Editing a minibinder against Pseudomonas aeruginosa malonate decarboxylase holo-ACP synthase

The surface this binder covers on malonate decarboxylase holo-ACP synthase comprises the first helix of the sequence shown, a second helix further along, and the loop following each. It mixes hydrophobic side chains, charged groups and exposed backbone. The binder has 64 residues and three helices. All structures here are computed, so every effect on binding is a prediction rather than a measurement.

Target sequence: ASLLNRVKELQFEDIDLPAWRALRDLRAPLNALGLAWGVTGGAGFELASGVAVLHPDSDLDLLLRTPRPFPRDDALRLLQCFEQCPCRIDLQLQTPAGGVALREWAEGRPRVLAKGSEAPLLLEDPWRIAEVEA

Starting binder: SMTFLELLKELGRLNRKAHEKLPDPKEREEVKKELKKKIREYVKKHPEEVSPEEAEKIIKIPFN

Predicted complex (target, then binder):
Amino acid sequence: ASLLNRVKELQFEDIDLPAWRALRDLRAPLNALGLAWGVTGGAGFELASGVAVLHPDSDLDLLLRTPRPFPRDDALRLLQCFEQCPCRIDLQLQTPAGGVALREWAEGRPRVLAKGSEAPLLLEDPWRIAEVEA
Amino acid sequence: SMTFLELLKELGRLNRKAHEKLPDPKEREEVKKELKKKIREYVKKHPEEVSPEEAEKIIKIPFN
Repeated sequence: ASLLNRVKELQFEDIDLPAWRALRDLRAPLNALGLAWGVTGGAGFELASGVAVLHPDSDLDLLLRTPRPFPRDDALRLLQCFEQCPCRIDLQLQTPAGGVALREWAEGRPRVLAKGSEAPLLLEDPWRIAEVEA
Repeated sequence: SMTFLELLKELGRLNRKAHEKLPDPKEREEVKKELKKKIREYVKKHPEEVSPEEAEKIIKIPFN
């Protein structure tokens, strides 16, 4: 209680938060991919609602729509862009099998976790949807 | 008086300020806990505005 009152009395300055700086820096390379992408998570909520969610320690959560196979080399180049950002970037590739972390795909793992509406699947190729039932 | 959205905006700004001004992570977490408590207290007093289930989903976004 007393700590919150101390915070209320502190002067507040508008700071160019690391996640917003990252978003501005990433817009060009993401647009260059020619794929639909968007901001999710806390940043997405703040943009939609006006509620302050981000703070100096916040990550930036992104989604990239990848209906067709996304080359691992492109994933690696994008990951290298993220490593230059002032905050951590969590990008999910939206595949037919579910969401796949860009980092897992870029790192060349033989299998990656695809998170869909059902139980997660560990897959070699999230873009190859096999007909599991006949 | 104050709507749920206006409360969220006020408390979100306080959380942001805490992250800017309080170097100790334990103090920042204490502030966050107090903010969540204030939201839950508001929801108890205004169930017609937002259900407790909806409030808990919303709290996860700005204060997680």

Each variant is made from, and compared with, the parent, meaning the best design so far. Edits always refer to binder residues.

1. What does p.Glu20Gln do to a first-helix glutamate that rests against target Phe12, Ile15 and Pro56? The variant ranks better and becomes the parent. Glutamine keeps the Phe12 and Ile15 contacts, leaves Pro56 and hydrogen-bonds to the backbone of target Glu13. Its amide can donate a hydrogen bond where a carboxylate cannot, which may explain the gain in this setting.

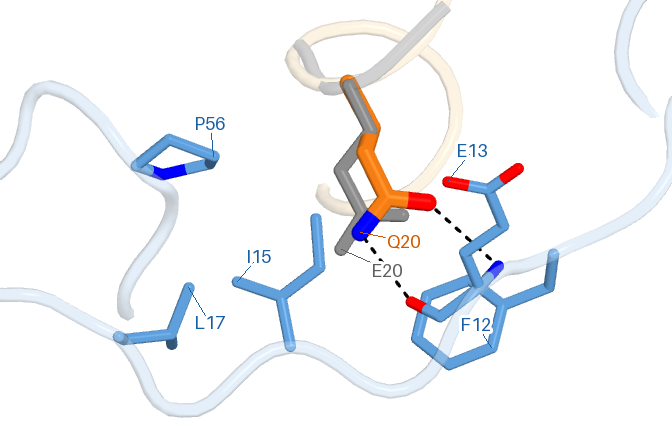
Binder edit p.Glu20Gln, with the old side chain gray, the new one orange, and target residues including Phe12, Glu13 and Ile15 blue. These views use one predicted model apiece and draw its polar contacts as dashes; the text follows the consensus of the predictions, so the two can differ.

2. Binder Glu30, in the second helix, touches target Leu3, so how does p.Glu30Ile fare? It is predicted to be tolerated, with no clear gain, and the parent stays. Isoleucine touches the same leucine, suggesting that glutamate's methylene groups already supply what this contact needs.

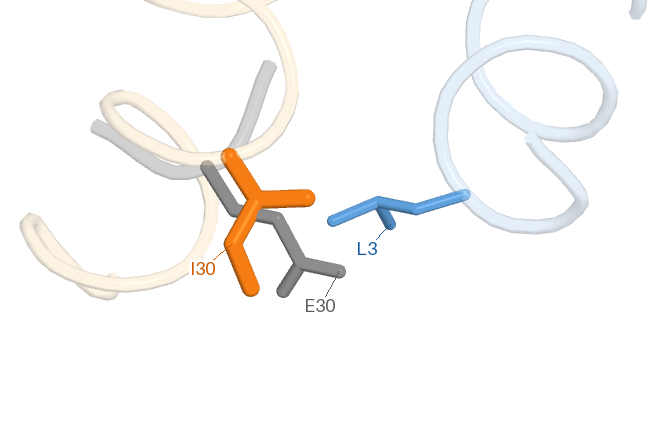
Edit p.Glu30Ile beside target Leu3.

3. What follows from p.His19Tyr + p.Ile39Thr, where the first-helix histidine meets target His55 and the second-helix isoleucine has no lasting target contact? The modelled interaction gets stronger, and both edits are carried forward. Tyrosine keeps His55 and also reaches target Asp57, while threonine makes no consistent contact. The longer aromatic side chain may cover this loop better, but neither edit can be credited alone.

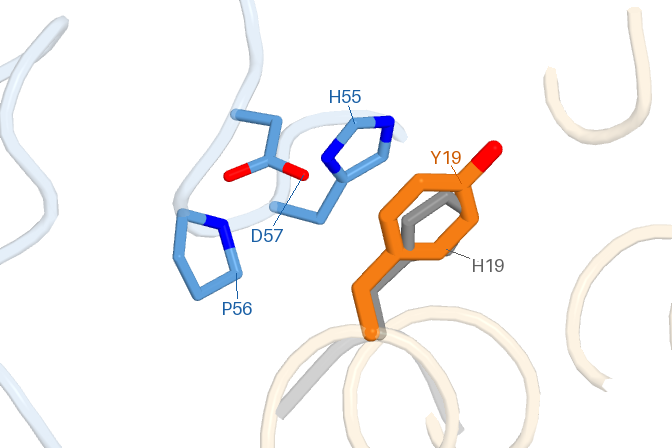
Edit p.His19Tyr with target His55, Pro56 and Asp57.

4. With binder Tyr19 now lying against target His55 and Asp57, what is the effect of p.Tyr19Leu? It is predicted to be severely damaging and is dropped. No reliable bound arrangement emerges, so there are no new contacts to inspect. A shorter, branched side chain probably cannot replace a flat ring with a polar tip against this loop.

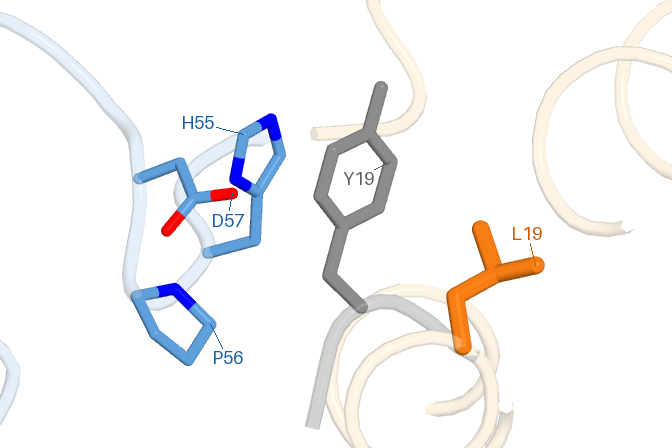
Edit p.Tyr19Leu overlaid on the parent's pose, with target His55, Pro56 and Asp57.

5. How does p.Lys17Asp + p.Tyr19Leu fare, replacing that same tyrosine and a first-helix lysine that touches target Phe12 and hydrogen-bonds to the backbone of target Val7, Lys8 and Leu10? The pair ranks far worse and is discarded. The binder cannot be placed with confidence. Aspartate cannot donate lysine's hydrogen bonds, but the leucine edit alone already causes a large drop, so aspartate's share is unknown.

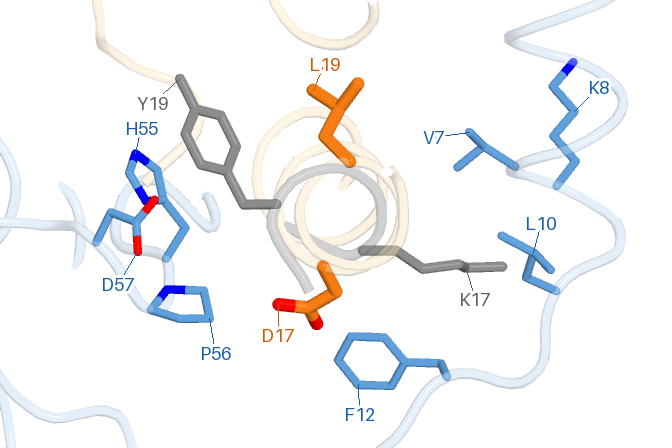
Edits p.Lys17Asp + p.Tyr19Leu overlaid on the parent's pose, with target Val7, Lys8, Leu10, His55 and Asp57.

6. Binder Gln20 hydrogen-bonds to the backbone of target Glu13; what happens on reverting it with p.Gln20Glu? The variant ranks about the same, and the parent keeps glutamine. Glutamate returns to target Ile15 and Pro56, while binder Ala18 loses touch with target Val7. Glutamine's earlier advantage thus seems to depend on the surrounding sequence, for reasons the contacts do not reveal.

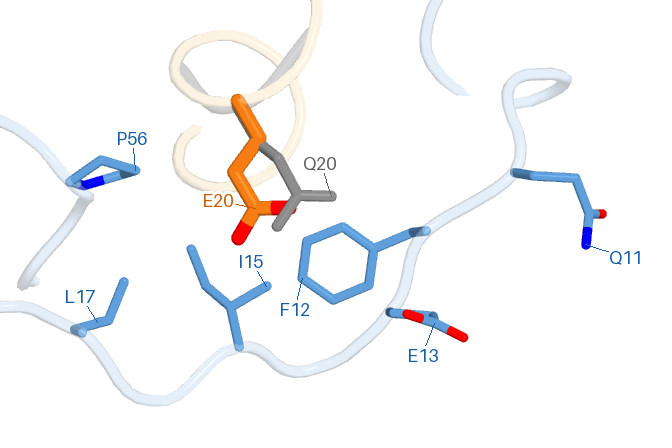
Edit p.Gln20Glu among target Phe12, Glu13, Ile15 and Pro56.

7. Binder Arg16, in the first helix, lies against target Phe12, Leu17 and Ala52, forms a salt bridge with target Glu46 and hydrogen-bonds to the backbone of target Leu54. What does p.Arg16Ile do? It is predicted to destabilize the complex greatly and is not kept. The model finds no dependable binding position. Isoleucine is hydrophobic but lacks arginine's reach, charge and hydrogen-bond donors, which this site probably needs.

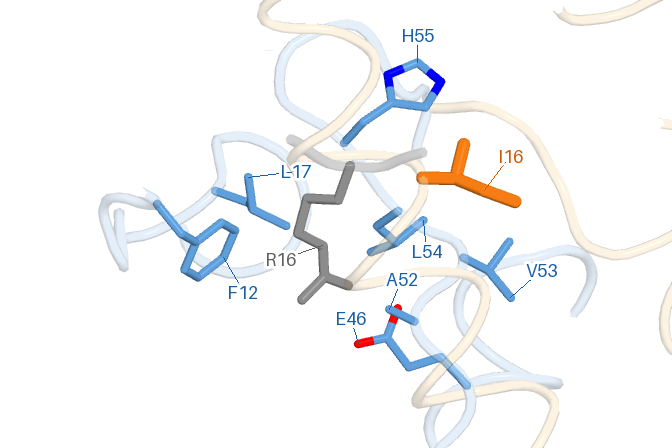
Edit p.Arg16Ile overlaid on the parent's pose, with target Phe12, Leu17, Glu46, Ala52 and Leu54.

8. What comes of p.Leu14Tyr, at a first-helix leucine that contacts target Lys8? The variant ranks far worse, so leucine stays. Its placement on the target is uncertain. Either the bulky ring or its hydroxyl could be hard to accommodate against the target's first helix.

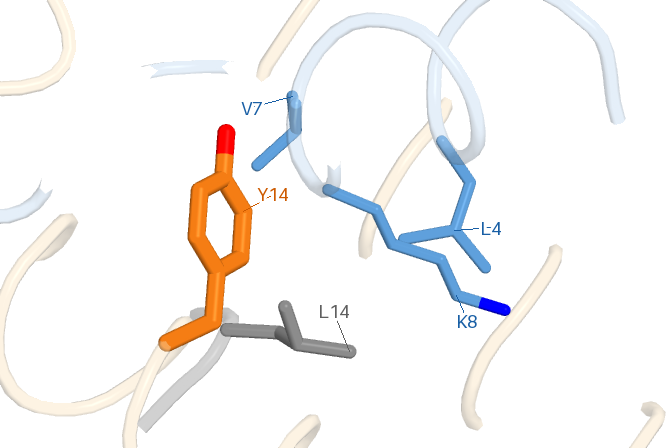
Edit p.Leu14Tyr overlaid on the parent's pose, with target Leu4, Val7 and Lys8.

9. How does p.Leu14Phe behave at that same contact with target Lys8? The modelled interaction gets much weaker, and the parent is unchanged. Phenylalanine touches target Leu4, Val7 and Lys8, but binder Ala18 loses target Val7, and binder Lys38 no longer sits near the like charge of target Lys8. Since both aromatics fare badly, ring bulk is a likelier cause than the hydroxyl. Touching more residues need not mean fitting better.

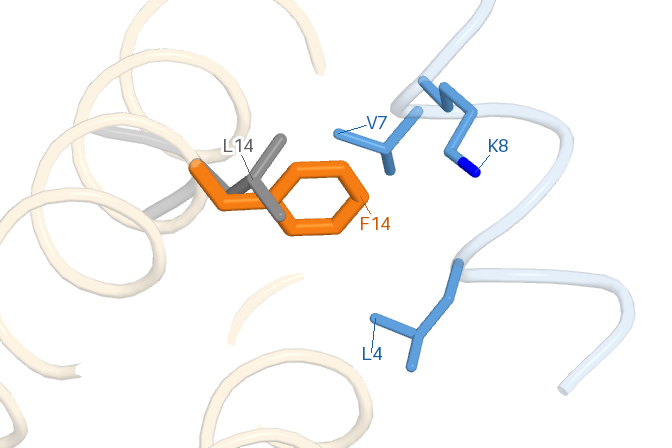
Edit p.Leu14Phe facing target Leu4, Val7 and Lys8.

10. Binder Pro62, in the third helix, only grazes target Val51, Ala52 and Val53; what does p.Pro62Met change? The edit is predicted to be advantageous and joins the parent. Methionine settles against Val51, and binder Ile58 gains contact with target Phe45, although binder Ala18 loses target Val7. A flexible hydrophobic side chain, together with relief from proline's backbone constraint, may seat this helix better.

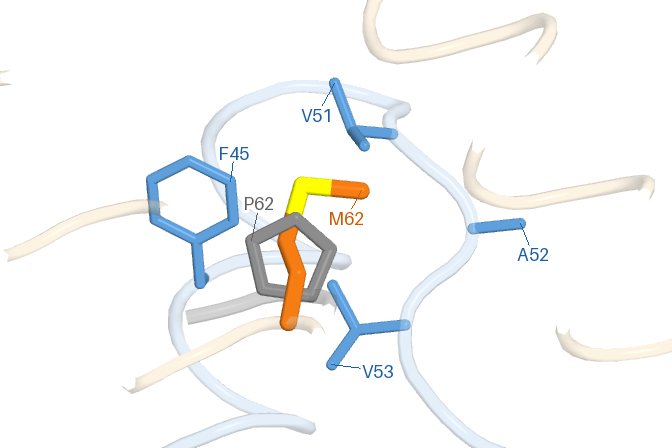
Edit p.Pro62Met near target Phe45, Val51, Ala52 and Val53.

11. What results from p.Lys17Glu + p.Ile61Val, given that the lysine bonds to the backbone of target Val7, Lys8 and Leu10 and the third-helix isoleucine touches target Phe45? The pair is expected to hurt and is set aside. Glutamate retains only a contact with target Phe12, while valine still meets Phe45. Other contacts shift: binder Lys21, for example, trades its salt bridge with target Glu13 for a hydrogen bond to the backbone of target Val7. Losing lysine's ammonium group at the carbonyl-rich end of the target helix is a plausible cause, though the edits are not separated.

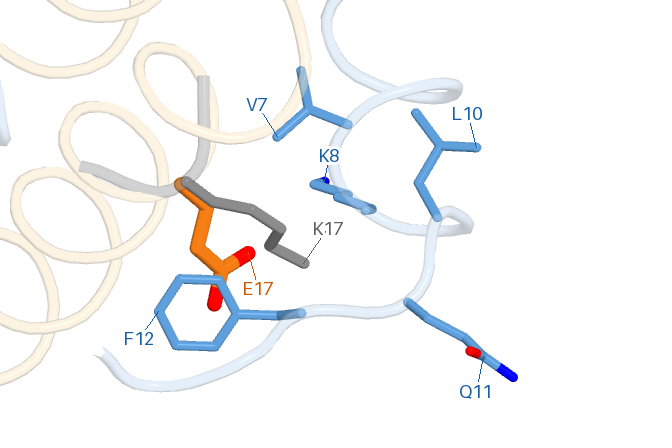
Edit p.Lys17Glu with target Val7, Lys8, Leu10 and Phe12.

12. What does p.Arg16Gly do to the arginine that links target Glu46, the target Leu54 backbone and the neighboring hydrophobic residues? It is expected to hurt badly and is rejected. No convincing complex is obtained. Glycine may loosen the helix, but helix-compatible isoleucine also fares badly here, so the loss of arginine's interactions is the simpler shared explanation.

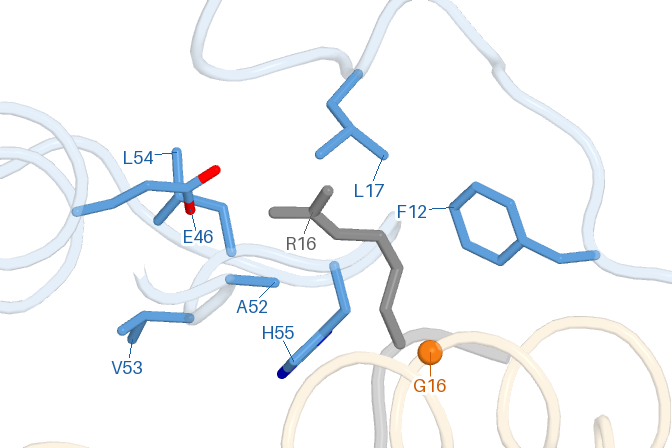
Edit p.Arg16Gly overlaid on the parent's pose, with target Phe12, Glu46, Ala52 and Leu54.

13. In the binder's first helix, Leu8 touches target Val51, while Lys21 touches target Leu10 and forms a salt bridge with target Glu13. How does p.Leu8Lys + p.Lys21Glu fare? It is predicted to be tolerated, without displacing the parent. The new lysine still meets Val51, presumably through its hydrocarbon stem. The glutamate lies against target Leu10 and Phe12, and binder Arg16 loses its contact with that phenylalanine. The salt bridge appears dispensable in this combination.

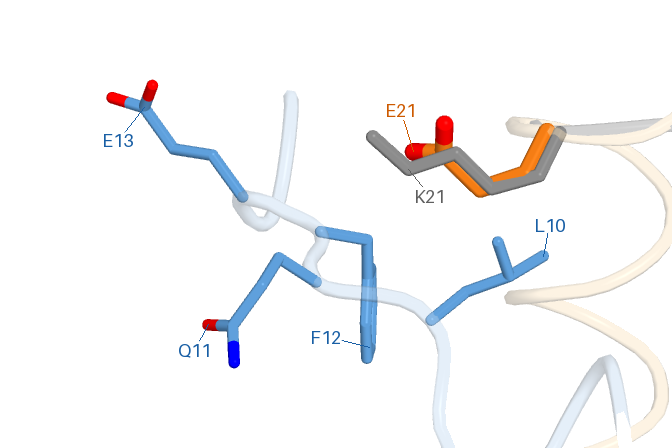
Edit p.Lys21Glu beside target Leu10, Phe12 and Glu13.

14. What happens when p.Glu34Asp shortens a second-helix side chain resting on target Leu4? The modelled interaction is essentially unchanged, and glutamate is retained. Aspartate only brushes Leu4, which suggests that this contact contributes little.

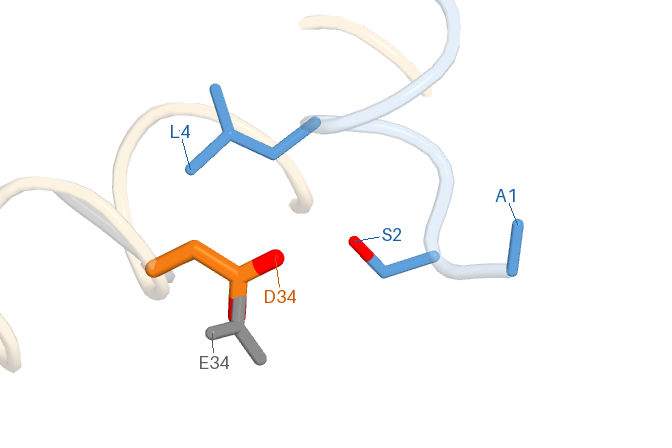
Edit p.Glu34Asp near target Ala1, Ser2 and Leu4.

15. Binder Ile61 sits against target Phe45, so what is the effect of p.Ile61Phe? The variant ranks worse and is not adopted. Phenylalanine keeps Phe45 and adds target Gly41. The contacts alone do not explain the decline, although a rigid ring may fit here less comfortably than a branched aliphatic chain.

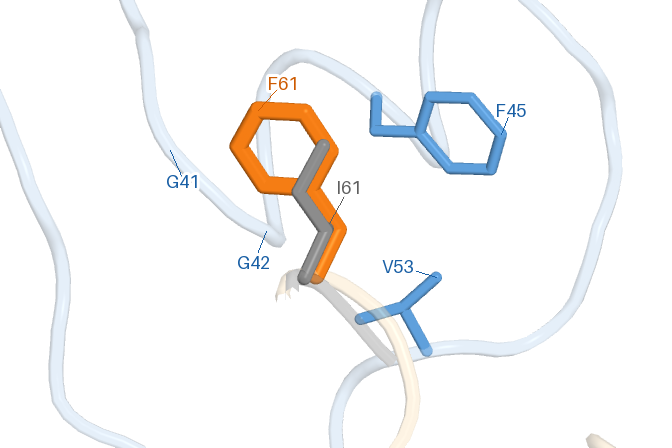
Edit p.Ile61Phe with target Gly41, Gly42, Phe45 and Val53.

16. How does p.Lys9Leu affect a first-helix lysine lying along target Gly50 and Val51? It is predicted to destabilize the complex, so lysine remains. Leucine holds Val51 but loses Gly50. Lysine's longer chain may follow this loop better while leaving its charge in water.

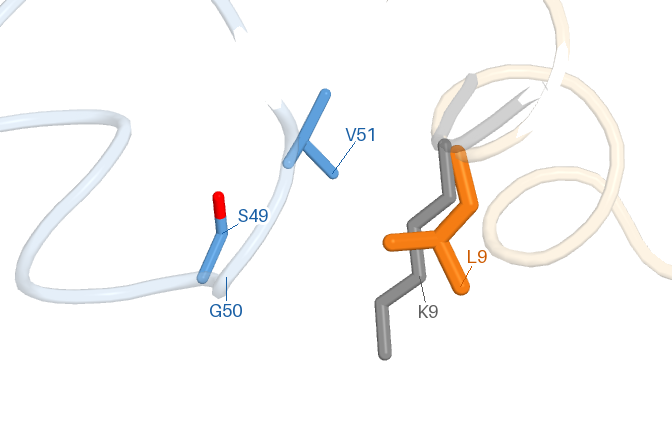
Edit p.Lys9Leu alongside target Ser49, Gly50 and Val51.

The best design overall is variant 10, which carries p.His19Tyr + p.Glu20Gln + p.Ile39Thr + p.Pro62Met and ranks far better than the starting binder.

Final binder: SMTFLELLKELGRLNRKAYQKLPDPKEREEVKKELKKKTREYVKKHPEEVSPEEAEKIIKIMFN

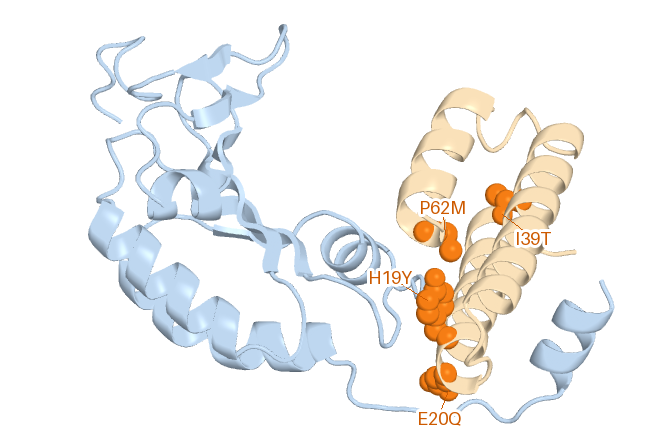
The whole final complex, with the target pale blue, the binder pale orange and side chains that differ from the start as orange spheres.

Against this target, the predictions favor an interface built around the binder's first helix. Position 16 calls for arginine, reaching target Glu46 and the target Leu54 backbone. Position 19 suits tyrosine against target His55 and Asp57, position 14 suits leucine, and position 9 prefers lysine to leucine. Binder Lys17 probably matters as a donor to the target backbone, though it is only changed alongside other edits. At position 20, glutamine ranks at least as well as glutamate.

On the binder's third helix, the predictions favor nonaromatic hydrophobic side chains: Ile61 against target Phe45 and Met62 against target Val51. Binder positions 8, 21, 30 and 34 accept the substitutions tried, with no predicted gain. The changes to avoid are aromatic rings at 14 or 61, leucine at 9 or 19, short uncharged residues at 16 and, probably, acidic residues at 17.